# Designing a minibinder for a Bradyrhizobium MarR-type protein

The target is the HTH marR-type domain-containing protein from Bradyrhizobium.

Target sequence: MPAQSTVSLAIPEARRSLARMFIDLTMAFHSTIFPLGQEPAELDADLVLVAVAVLLGHAEGHAMNASQIASHLHMPRSTVTARLRVLVERGLIVRIKDQYYLEPDRAANVPQRDKFELILSQGFAVLGPFLSKTDT

Starting binder sequence: MPEKPREFLRALRKLVESEFLSELKFFVKPLFLILSVVGLLLYLPKFENEEEKREFVRELREIEELLEKKMEEEEREERRRRRSS

Predicted structure:
Amino acid sequence: MPAQSTVSLAIPEARRSLARMFIDLTMAFHSTIFPLGQEPAELDADLVLVAVAVLLGHAEGHAMNASQIASHLHMPRSTVTARLRVLVERGLIVRIKDQYYLEPDRAANVPQRDKFELILSQGFAVLGPFLSKTDT
Amino acid sequence: MPEKPREFLRALRKLVESEFLSELKFFVKPLFLILSVVGLLLYLPKFENEEEKREFVRELREIEELLEKKMEEEEREERRRRRSS
């Protein structure tokens, strides 16, 4: 990669790295929800975002109900409710008094840890030089 | 990938403060949501106690607040540029 080309493409390359990281992390989460052999035909990014919102609420000590998740994600309530049902059926989350929590057994073990680590390492390796450059 | 939780948080702060996000605003909030969760999950075994985990989560929330503030400021600047062009 020529140095001159790298400088002239700094912003587009950083954006591409961010977009790639977003896609790869979303796909990795999706494959965690649906292990090999159980995957639906197409990626459901909304399912991943709902799962992520549940985990954050749980971790913050402020578990959310469906309306709160929908508001947080700017997502229709019916879309959120359908995804919450799938996540409960898959055993990833539990519903207690209309609030949603990460299933305790799943909280203790992160499947595909190496895959998540690789995605982050690759993304930050590309972004690192650009972040240092933009610090001033 | 950063080895320590604090290094991950610093990288996220630098990303939020960077100029790269201004043209990606429809992706940036979902991206940071996912990065926050992935970071929490990956560094979970490295926390020495519950207090360190709570501090990490609190700092993630602070970084997300910085992101929101930056996105609001950039929306105001974008509106000003449109009016002056």
């Amino acid at each position: 990669m020529p140095a001159q080309s790298t400088v002239s493409l700094a912003i587009p390359e950083a954006r591409r790295s961010l977009a790639r990281m977003f896609i790869d992390l979303t796909m990795a989460f999706h494959s965690t929800i649906f292990p090999l052999g159980q995957e639906p035909a197409e990626l459901d990014a909304d399912l991943v975002l709902v799962a992520v919102a549940v985990l954050l609420g749980h971790a913050e000590g402020h578990a959310m109900n469906a309306s709160q998740i929908a508001s947080h994600l700017h997502m229709p309530r019916s879309t959120v409710t359908a995804r919450l049902r799938v996540l409960v059926e898959r055993g990833l989350i539990v519903r207690i008094k209309d609030q949603y929590y990460l299933e305790p057994d799943r909280a203790a073990n992160v499947p595909q840890r190496d895959k998540f680590e690789l995605i982050l390492s690759q993304g930050f390796a590309v972004l690192g030089p650009f972040l240092s450059k933009t610090d001033t | 990938m950063p080895e320590k939780p604090r290094e991950f948080l610093r990288a996220l702060r630098k990303l939020v403060e960077s100029e790269f996000l201004s043209e990606l605003k429809f992706f940036v909030k979902p991206l940071f949501l996912i990065l926050s969760v992935v970071g929490l999950l990956l560094y979970l075994p490295k926390f020495e106690n519950e207090e360190e985990k709570r501090e990490f989560v609190r700092e993630l929330r602070e970084i997300e607040e910085l992101l929101e503030k930056k996105m609001e400021e950039e929306e105001r600047e974008e509106r000003r540029r449109r009016r002056s062009s």

All structures and outcomes here are computed rather than measured, with each effect judged by comparing predicted interfaces.

## Round 1: Met1Thr + Phe8Lys + Lys14His + Phe20Val

What do these substitutions toward the binder's N-terminus do?

Prediction: Predicted affinity falls sharply, and the starting design stays. The variant cannot be placed reliably, so its contacts are unknown. Originally, binder Phe8 meets target Phe124, and binder Phe20 lies against target Ile11, Ala14, Phe130 and Leu131. Losing both rings may remove important nonpolar contact.

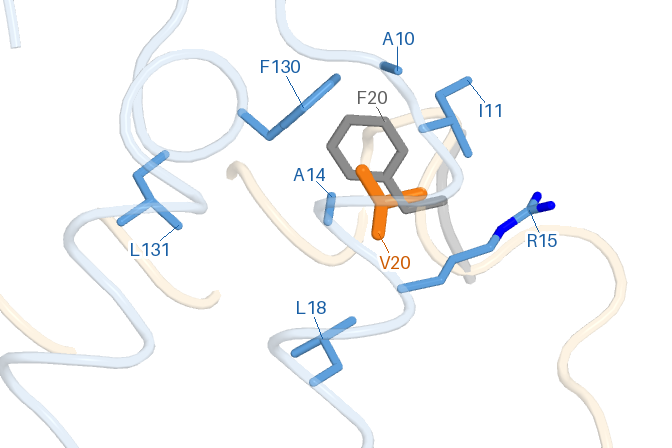
Phe20Val near target Ile11, Ala14, Phe130 and Leu131, with the old side chain gray, the new one orange and target residues blue. The close-ups each come from a single predicted structure, whose polar contacts are dashed; the discussion ignores those that don't recur across predictions.

## Round 2: Met1Ser + Lys14Trp + Leu24Ser + Arg61Lys

How does the binder respond to this set?

Prediction: The modelled interaction holds about steady, and nothing is kept. In the first helix, binder residue 14 trades a salt bridge with target Asp135 for contact with target Leu127, Phe130 and Leu131. That may offset the two small serines, which give up most of their predecessors' contacts.

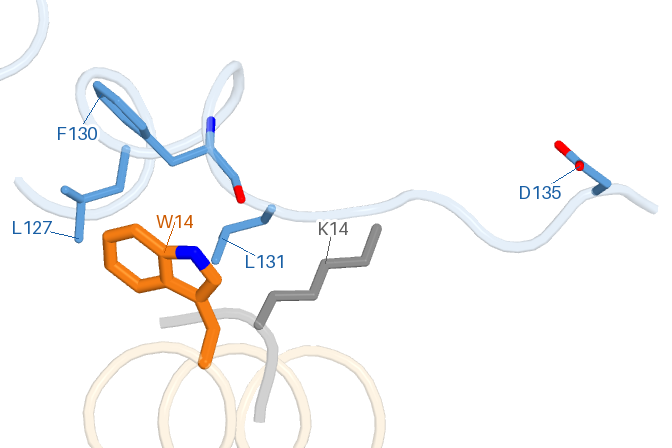
Lys14Trp beside target Leu127, Phe130, Leu131 and Asp135.

## Round 3: Ala11Gly + Leu31Gln + Leu41Met

What follows from these changes to the first two helices?

Prediction: They are expected to hurt binding and are dropped. Binder Gln31 keeps target Phe22 but loses Leu18, suggesting that an amide suits this greasy patch poorly. Binder Met41 gains target Phe116 but loses Leu55 and a backbone hydrogen bond to Arg113, while binder Gly11 only grazes target Phe124.

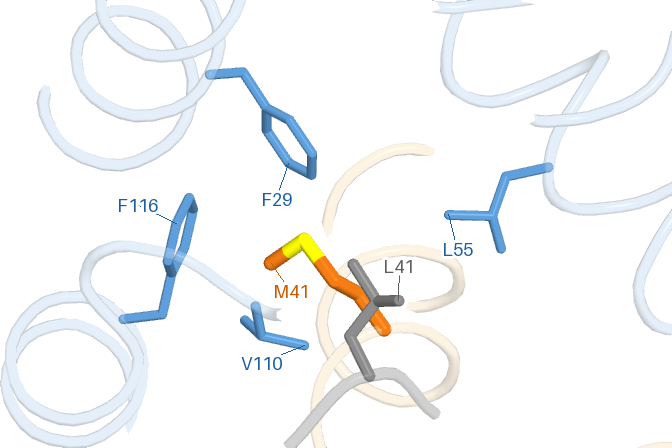
Leu41Met among target Phe29, Leu55, Val110 and Phe116.

## Round 4: Ser36Lys + Arg61Trp

What if the second helix gains a positive charge and the third loses one?

Prediction: Predicted affinity decreases, so the pair is discarded. Binder Lys36 reaches target Leu56 and takes over the salt bridge to target Glu60. Binder Trp61 hydrogen-bonds to that glutamate and touches target His62. Losses elsewhere, including binder Val57 against target Glu60, may outweigh these gains.

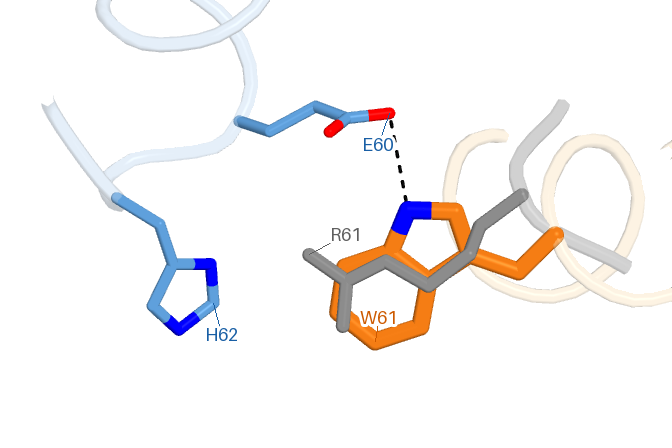
Arg61Trp next to target Glu60 and His62.

## Round 5: Phe20Leu + Leu41Glu

How do substitutions near opposite ends of the second helix fare?

Prediction: The modelled interaction gets weaker, and neither is retained. Binder Leu20 holds only target Ala14, and binder Glu41 only target Val110. A carboxylate is plausibly a poor partner for target Phe29 and Leu55, which leucine covers in the starting design.

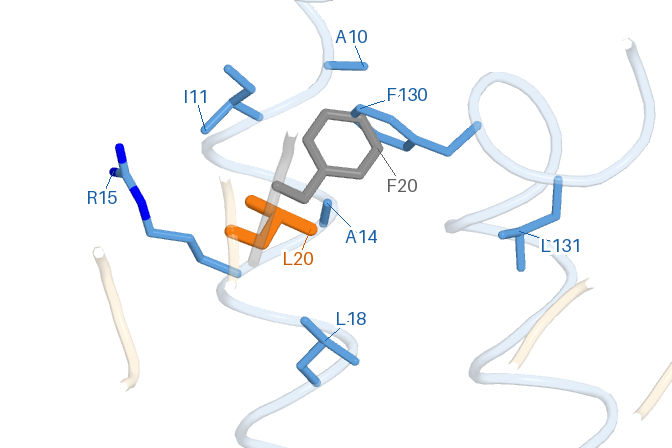
Phe20Leu with target Ile11, Ala14, Phe130 and Leu131.

## Round 6: Leu44Phe + Arg61Met

Do these two nonpolar replacements matter?

Prediction: Predicted affinity is essentially unchanged, and the starting design remains. Binder residue 44 has no lasting target contact in either form. Binder Met61 rests against target Glu60 without a salt bridge, suggesting that this charge pair is dispensable.

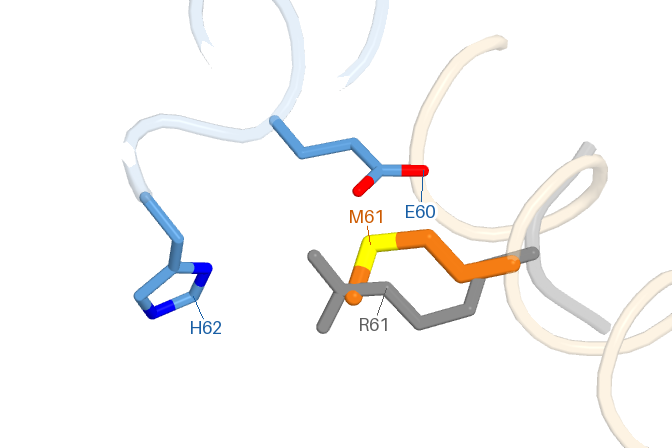
Arg61Met alongside target Glu60 and His62.

## Round 7: Ala11Lys + Leu33Tyr + Val38Leu

What happens when three side chains grow?

Prediction: The set is predicted to diminish binding and is left behind. Binder Tyr33 exchanges contact with target Val52 for a hydrogen bond to target His72. Binder Leu38 loses target Leu120 despite being larger, while binder Lys11 preserves contact with target Phe124. The second helix may fit less snugly.

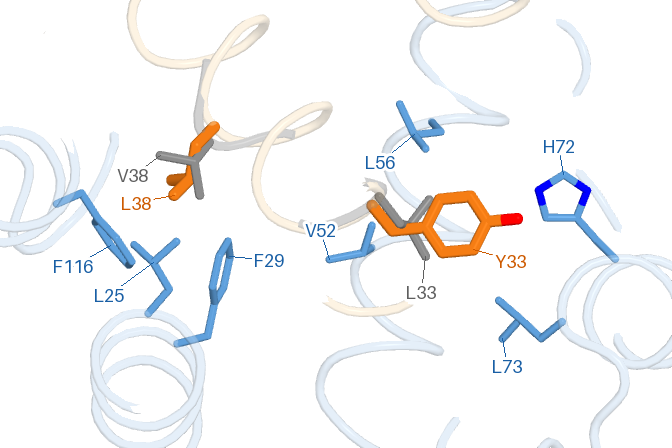
Val38Leu and Leu33Tyr with target Leu25, Phe29, Val52, His72 and Phe116.

## Round 8: Phe27Met + Val37Ile + Leu44Tyr + Glu64Phe

How does this combination across the second and third helices perform?

Prediction: The modelled interaction gets much weaker, and the set is rejected. No dependable arrangement emerges, leaving the cause uncertain. Binder Val37 originally sits against target Val52, Leu55 and Leu56, where an extra carbon could cause crowding.

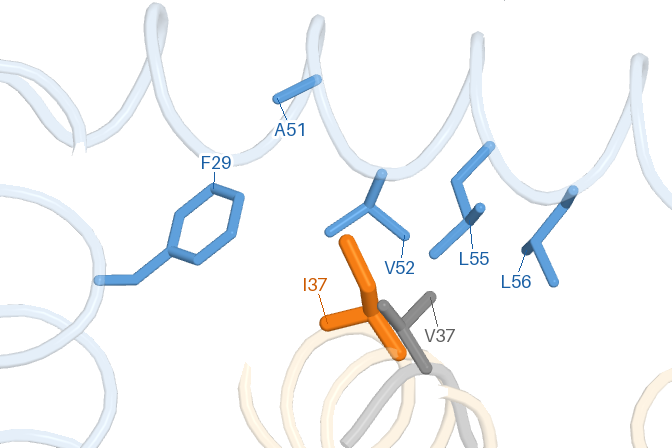
Val37Ile near target Phe29, Val52, Leu55 and Leu56.

## Round 9: Pro30Val + Leu33Phe + Leu44Val

What comes of reshaping these nonpolar residues in the second helix?

Prediction: Predicted affinity falls, so the starting design stands. Binder Val30 retains proline's partners, target Phe22 and Leu49. Binder Phe33 leaves target Val52 for Leu56, His72 and Leu73. Farther away, binder Glu23 and Leu24 lose packing against target Arg15, perhaps because the helix shifts.

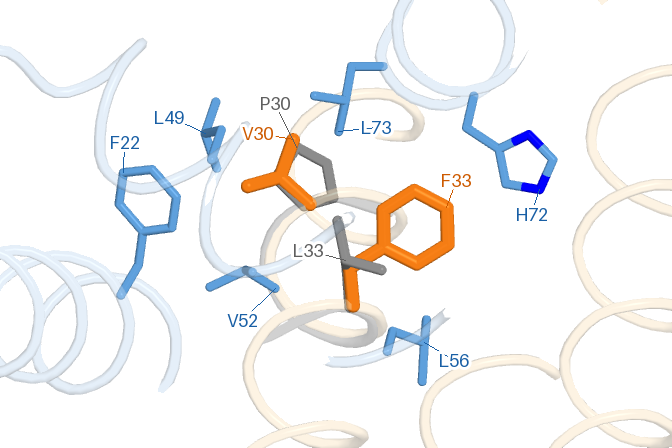
Leu33Phe and Pro30Val with target Phe22, Leu49, Val52, Leu56 and His72.

## Round 10: Phe27Ile + Leu42Val

What do two smaller, beta-branched side chains do in the second helix?

Prediction: Predicted affinity rises, making this the best design so far. Binder Ile27 keeps target Phe22 and adds Ala19. Binder Val42 lets go of target Arg113 but retains Phe116, Glu117 and Leu120. Compact hydrophobic residues may seat the helix better, though neither substitution can be credited alone.

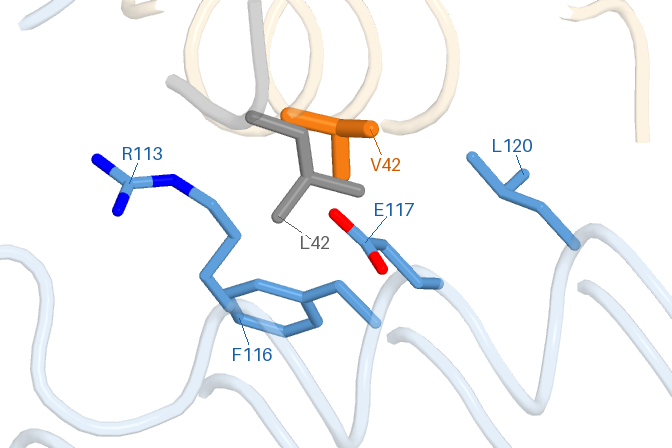
Leu42Val beside target Arg113, Phe116, Glu117 and Leu120.

## Round 11: Phe20Val + Leu35Ile + Met71Leu + Ser84Glu

How does the updated binder take these substitutions?

Prediction: They are expected to hurt, and none carries forward. Binder Val20 loses target Ile11, Leu127 and Phe130, possibly for lack of reach. Binder Ile35 moves from target Leu25 to Met21. Binder residues 71 and 84, in the third helix, have no persistent target partners before or after.

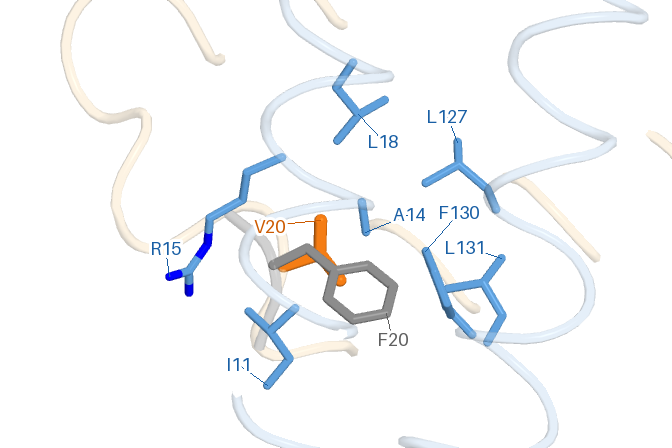
Phe20Val among target Ile11, Ala14, Arg15, Leu127 and Phe130.

## Round 12: Ser22Leu + Val37Ala + Leu41Ile

What is the effect of redistributing bulk along the second helix?

Prediction: The modelled interaction gets stronger, and all three join the best design so far. Binder Ile41 adds target Phe29, Leu55 and Phe116 while preserving the backbone hydrogen bond to target Arg113. Binder Ala37 keeps target Phe29, Val52 and Leu55 with less bulk, perhaps letting the helix settle closer. Binder Leu22 makes no sustained contact.

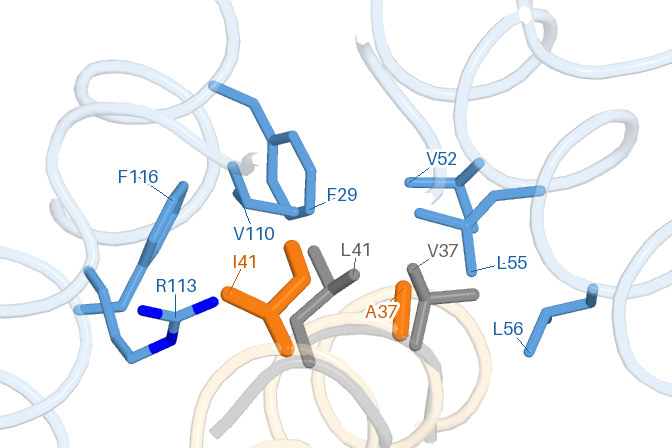
Leu41Ile and Val37Ala with target Phe29, Val52, Leu55, Arg113 and Phe116.

## Round 13: Phe8Ile + Ile27Met + Leu31Gly

What happens when these three hydrophobic residues are replaced?

Prediction: Predicted affinity decreases steeply, and the set is dropped. The variant has no trustworthy placement. Glycine removes the binder side chain that meets target Leu18 and Phe22 and may loosen the helix, while Phe8Ile removes the ring facing target Phe124. Any of the three substitutions could contribute.

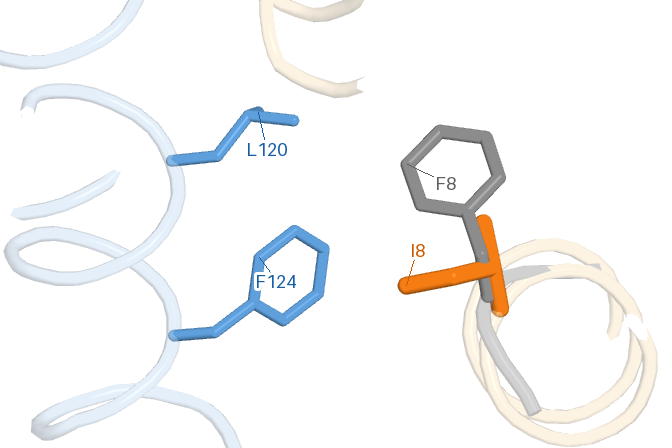
Phe8Ile, laid onto the earlier design's pose, near target Leu120 and Phe124.

## Round 14: Leu33Gln + Val38Leu

How do an amide and a longer branched chain fare mid-helix?

Prediction: The pair is predicted to diminish binding greatly and is discarded. Binder Gln33 gives up target Leu56 and hydrogen-bonds to target His72. Binder Leu38 keeps valine's partners, but nearby binder Ile41 loses packing against target Arg113 and Phe116. Lost nonpolar contact and added bulk may both play a part.

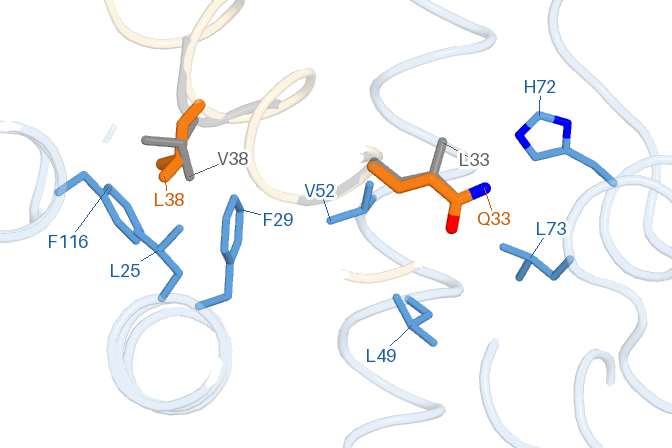
Val38Leu and Leu33Gln with target Leu25, Phe29, His72 and Phe116.

## Round 15: Phe20Glu + Pro30Gly + Ile41Met + Arg61Pro

What follows from altering charge and backbone flexibility together?

Prediction: Predicted affinity hardly moves, and nothing is adopted. Binder Glu20 trades target Ala14 and Leu18 for Ile11, Phe130 and a backbone hydrogen bond to Arg15. Binder Met41 keeps most of isoleucine's partners. The contacts do not explain why glycine and proline, both common helix breakers, are tolerated.

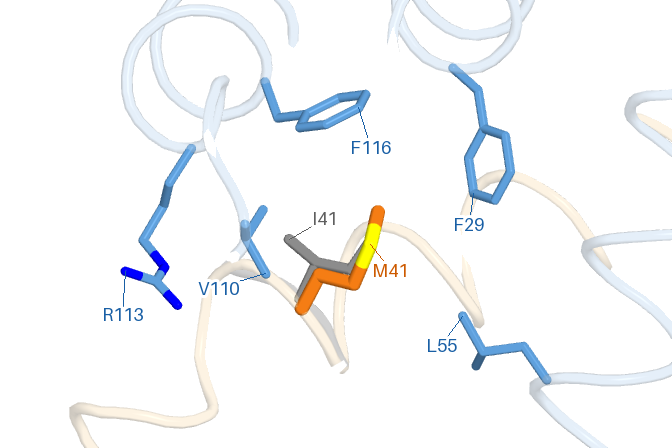
Ile41Met among target Phe29, Leu55, Val110, Arg113 and Phe116.

## Round 16: Leu21Tyr + Pro30Glu + Leu40Phe + Glu68Gln

Do two new rings and a relocated charge make a difference?

Prediction: The modelled interaction is about as strong as before, so the best design so far stays. Binder Glu30 still meets target Phe22 and Leu49, suggesting a permissive position. Binder Phe40 settles against target Ala59, Tyr21 of the binder merely brushes target Leu18, and binder Ala37 loses target Leu55.

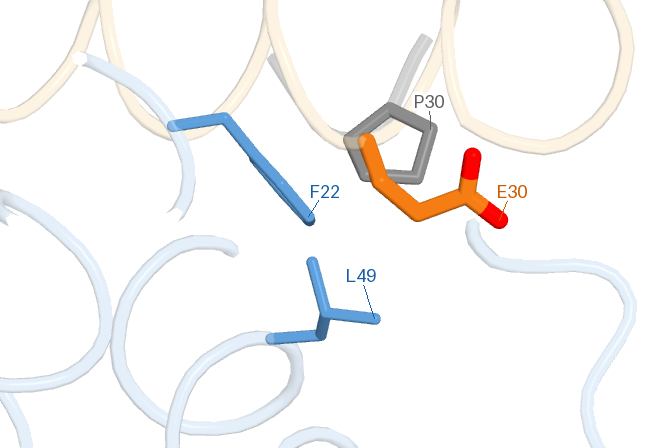
Pro30Glu next to target Phe22 and Leu49.

## Round 17: Ala11Lys + Leu33Met + Lys53Phe + Glu64Gln

What does a set spanning all three helices do?

Prediction: It is predicted to boost binding and gives the best design so far. Where binder Leu33 reaches only target Leu56, flexible Met33 also meets target Val52, Ala53, His72 and Leu73. Glu64Gln gives up a hydrogen bond to target His72 but removes a negative charge near target Glu60. Broader packing and reduced repulsion may both contribute. Binder Lys11 keeps target Phe124, and binder Phe53 just skims target Ala59.

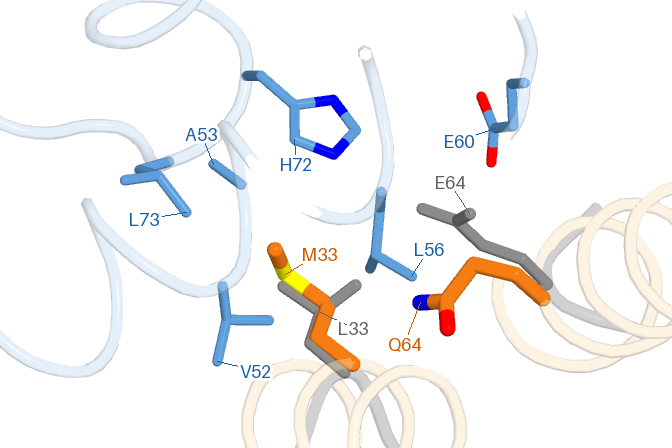
Leu33Met and Glu64Gln with target Val52, Ala53, Leu56, Glu60, His72 and Leu73.

## Round 18: Met1Leu + Leu21Glu + Val42Arg + Val57Ile

How do two new charges and two conservative swaps combine?

Prediction: Predicted affinity falls a long way, and all four are rejected. In the terminal loop, binder Leu1 loses target Glu117, Leu120 and the backbone hydrogen bond to Ser121. Binder Arg42 forms a salt bridge with target Glu117 but loses Phe116. Round 2 tolerates losing the binder's Met1 contacts, so the new charges may matter too.

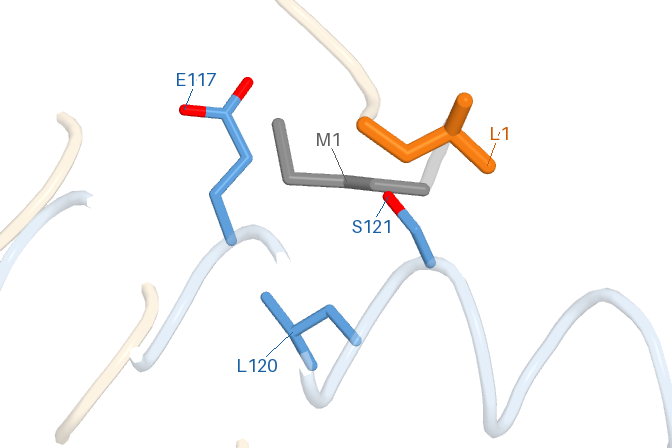
Met1Leu beside target Glu117, Leu120 and Ser121.

## Round 19: Leu24Met + Ile34Glu

What if methionine and glutamate enter the second helix?

Prediction: Little change in binding is expected, and neither is kept. Binder Met24 adds target Ala19. Binder Glu34 loses target Leu49 but keeps Phe22 and Leu25, gains Phe29 and hydrogen-bonds to Thr26. That polar partner may compensate for placing a charge in nonpolar surroundings.

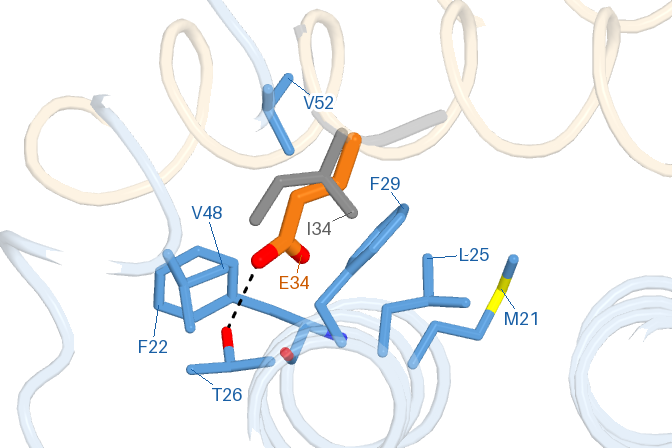
Ile34Glu among target Phe22, Leu25, Thr26 and Phe29.

## The final design

The overall best comes from round 17, with predicted affinity far above the start. It carries Ala11Lys + Ser22Leu + Phe27Ile + Leu33Met + Val37Ala + Leu41Ile + Leu42Val + Lys53Phe + Glu64Gln.

Final binder sequence: MPEKPREFLRKLRKLVESEFLLELKFIVKPLFMILSAVGLIVYLPKFENEEEFREFVRELREIQELLEKKMEEEEREERRRRRSS

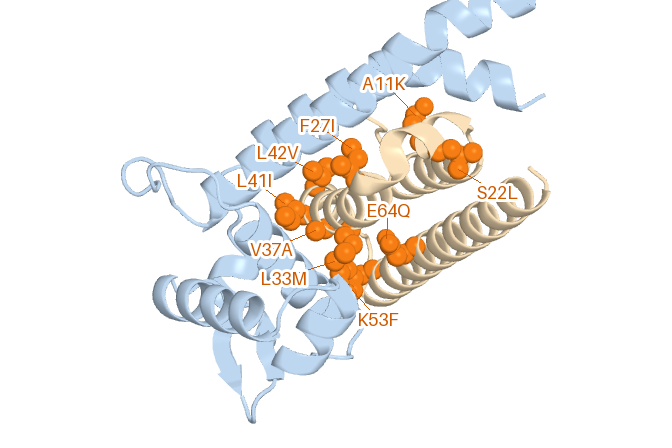
The final complex, with the target pale blue, the binder pale orange and side chains that differ from the start as orange spheres.

## What this target wants from a binder

The predictions favor a largely nonpolar face on the binder's second helix, although every substitution comes with others, so individual preferences are inferred. Binder Ile27 and Leu31 cover target Phe22, and flexible Met33 spans target Val52, Leu56 and Leu73. Small Ala37 and branched Val38, Ile41 and Val42 of the binder fit the surface around target Phe29, Leu55 and Phe116. Binder Phe8 supplies a ring against target Phe124, while binder Lys14 and Glu23 pair with target Asp135 and Arg15.

Binder positions 30 and 61 appear permissive, and 20 and 34 accept glutamate in variants that form a hydrogen bond there. The predictions disfavor sets that replace binder Phe8 or Leu31, enlarge 37 or 38, or charge 41 or 42. The same goes for sets with valine or leucine at 20, methionine at 27, or an aromatic residue or glutamine at 33. Overall, they favor well-fitted hydrophobic side chains over extra bulk or polar bonds gained at the expense of packing.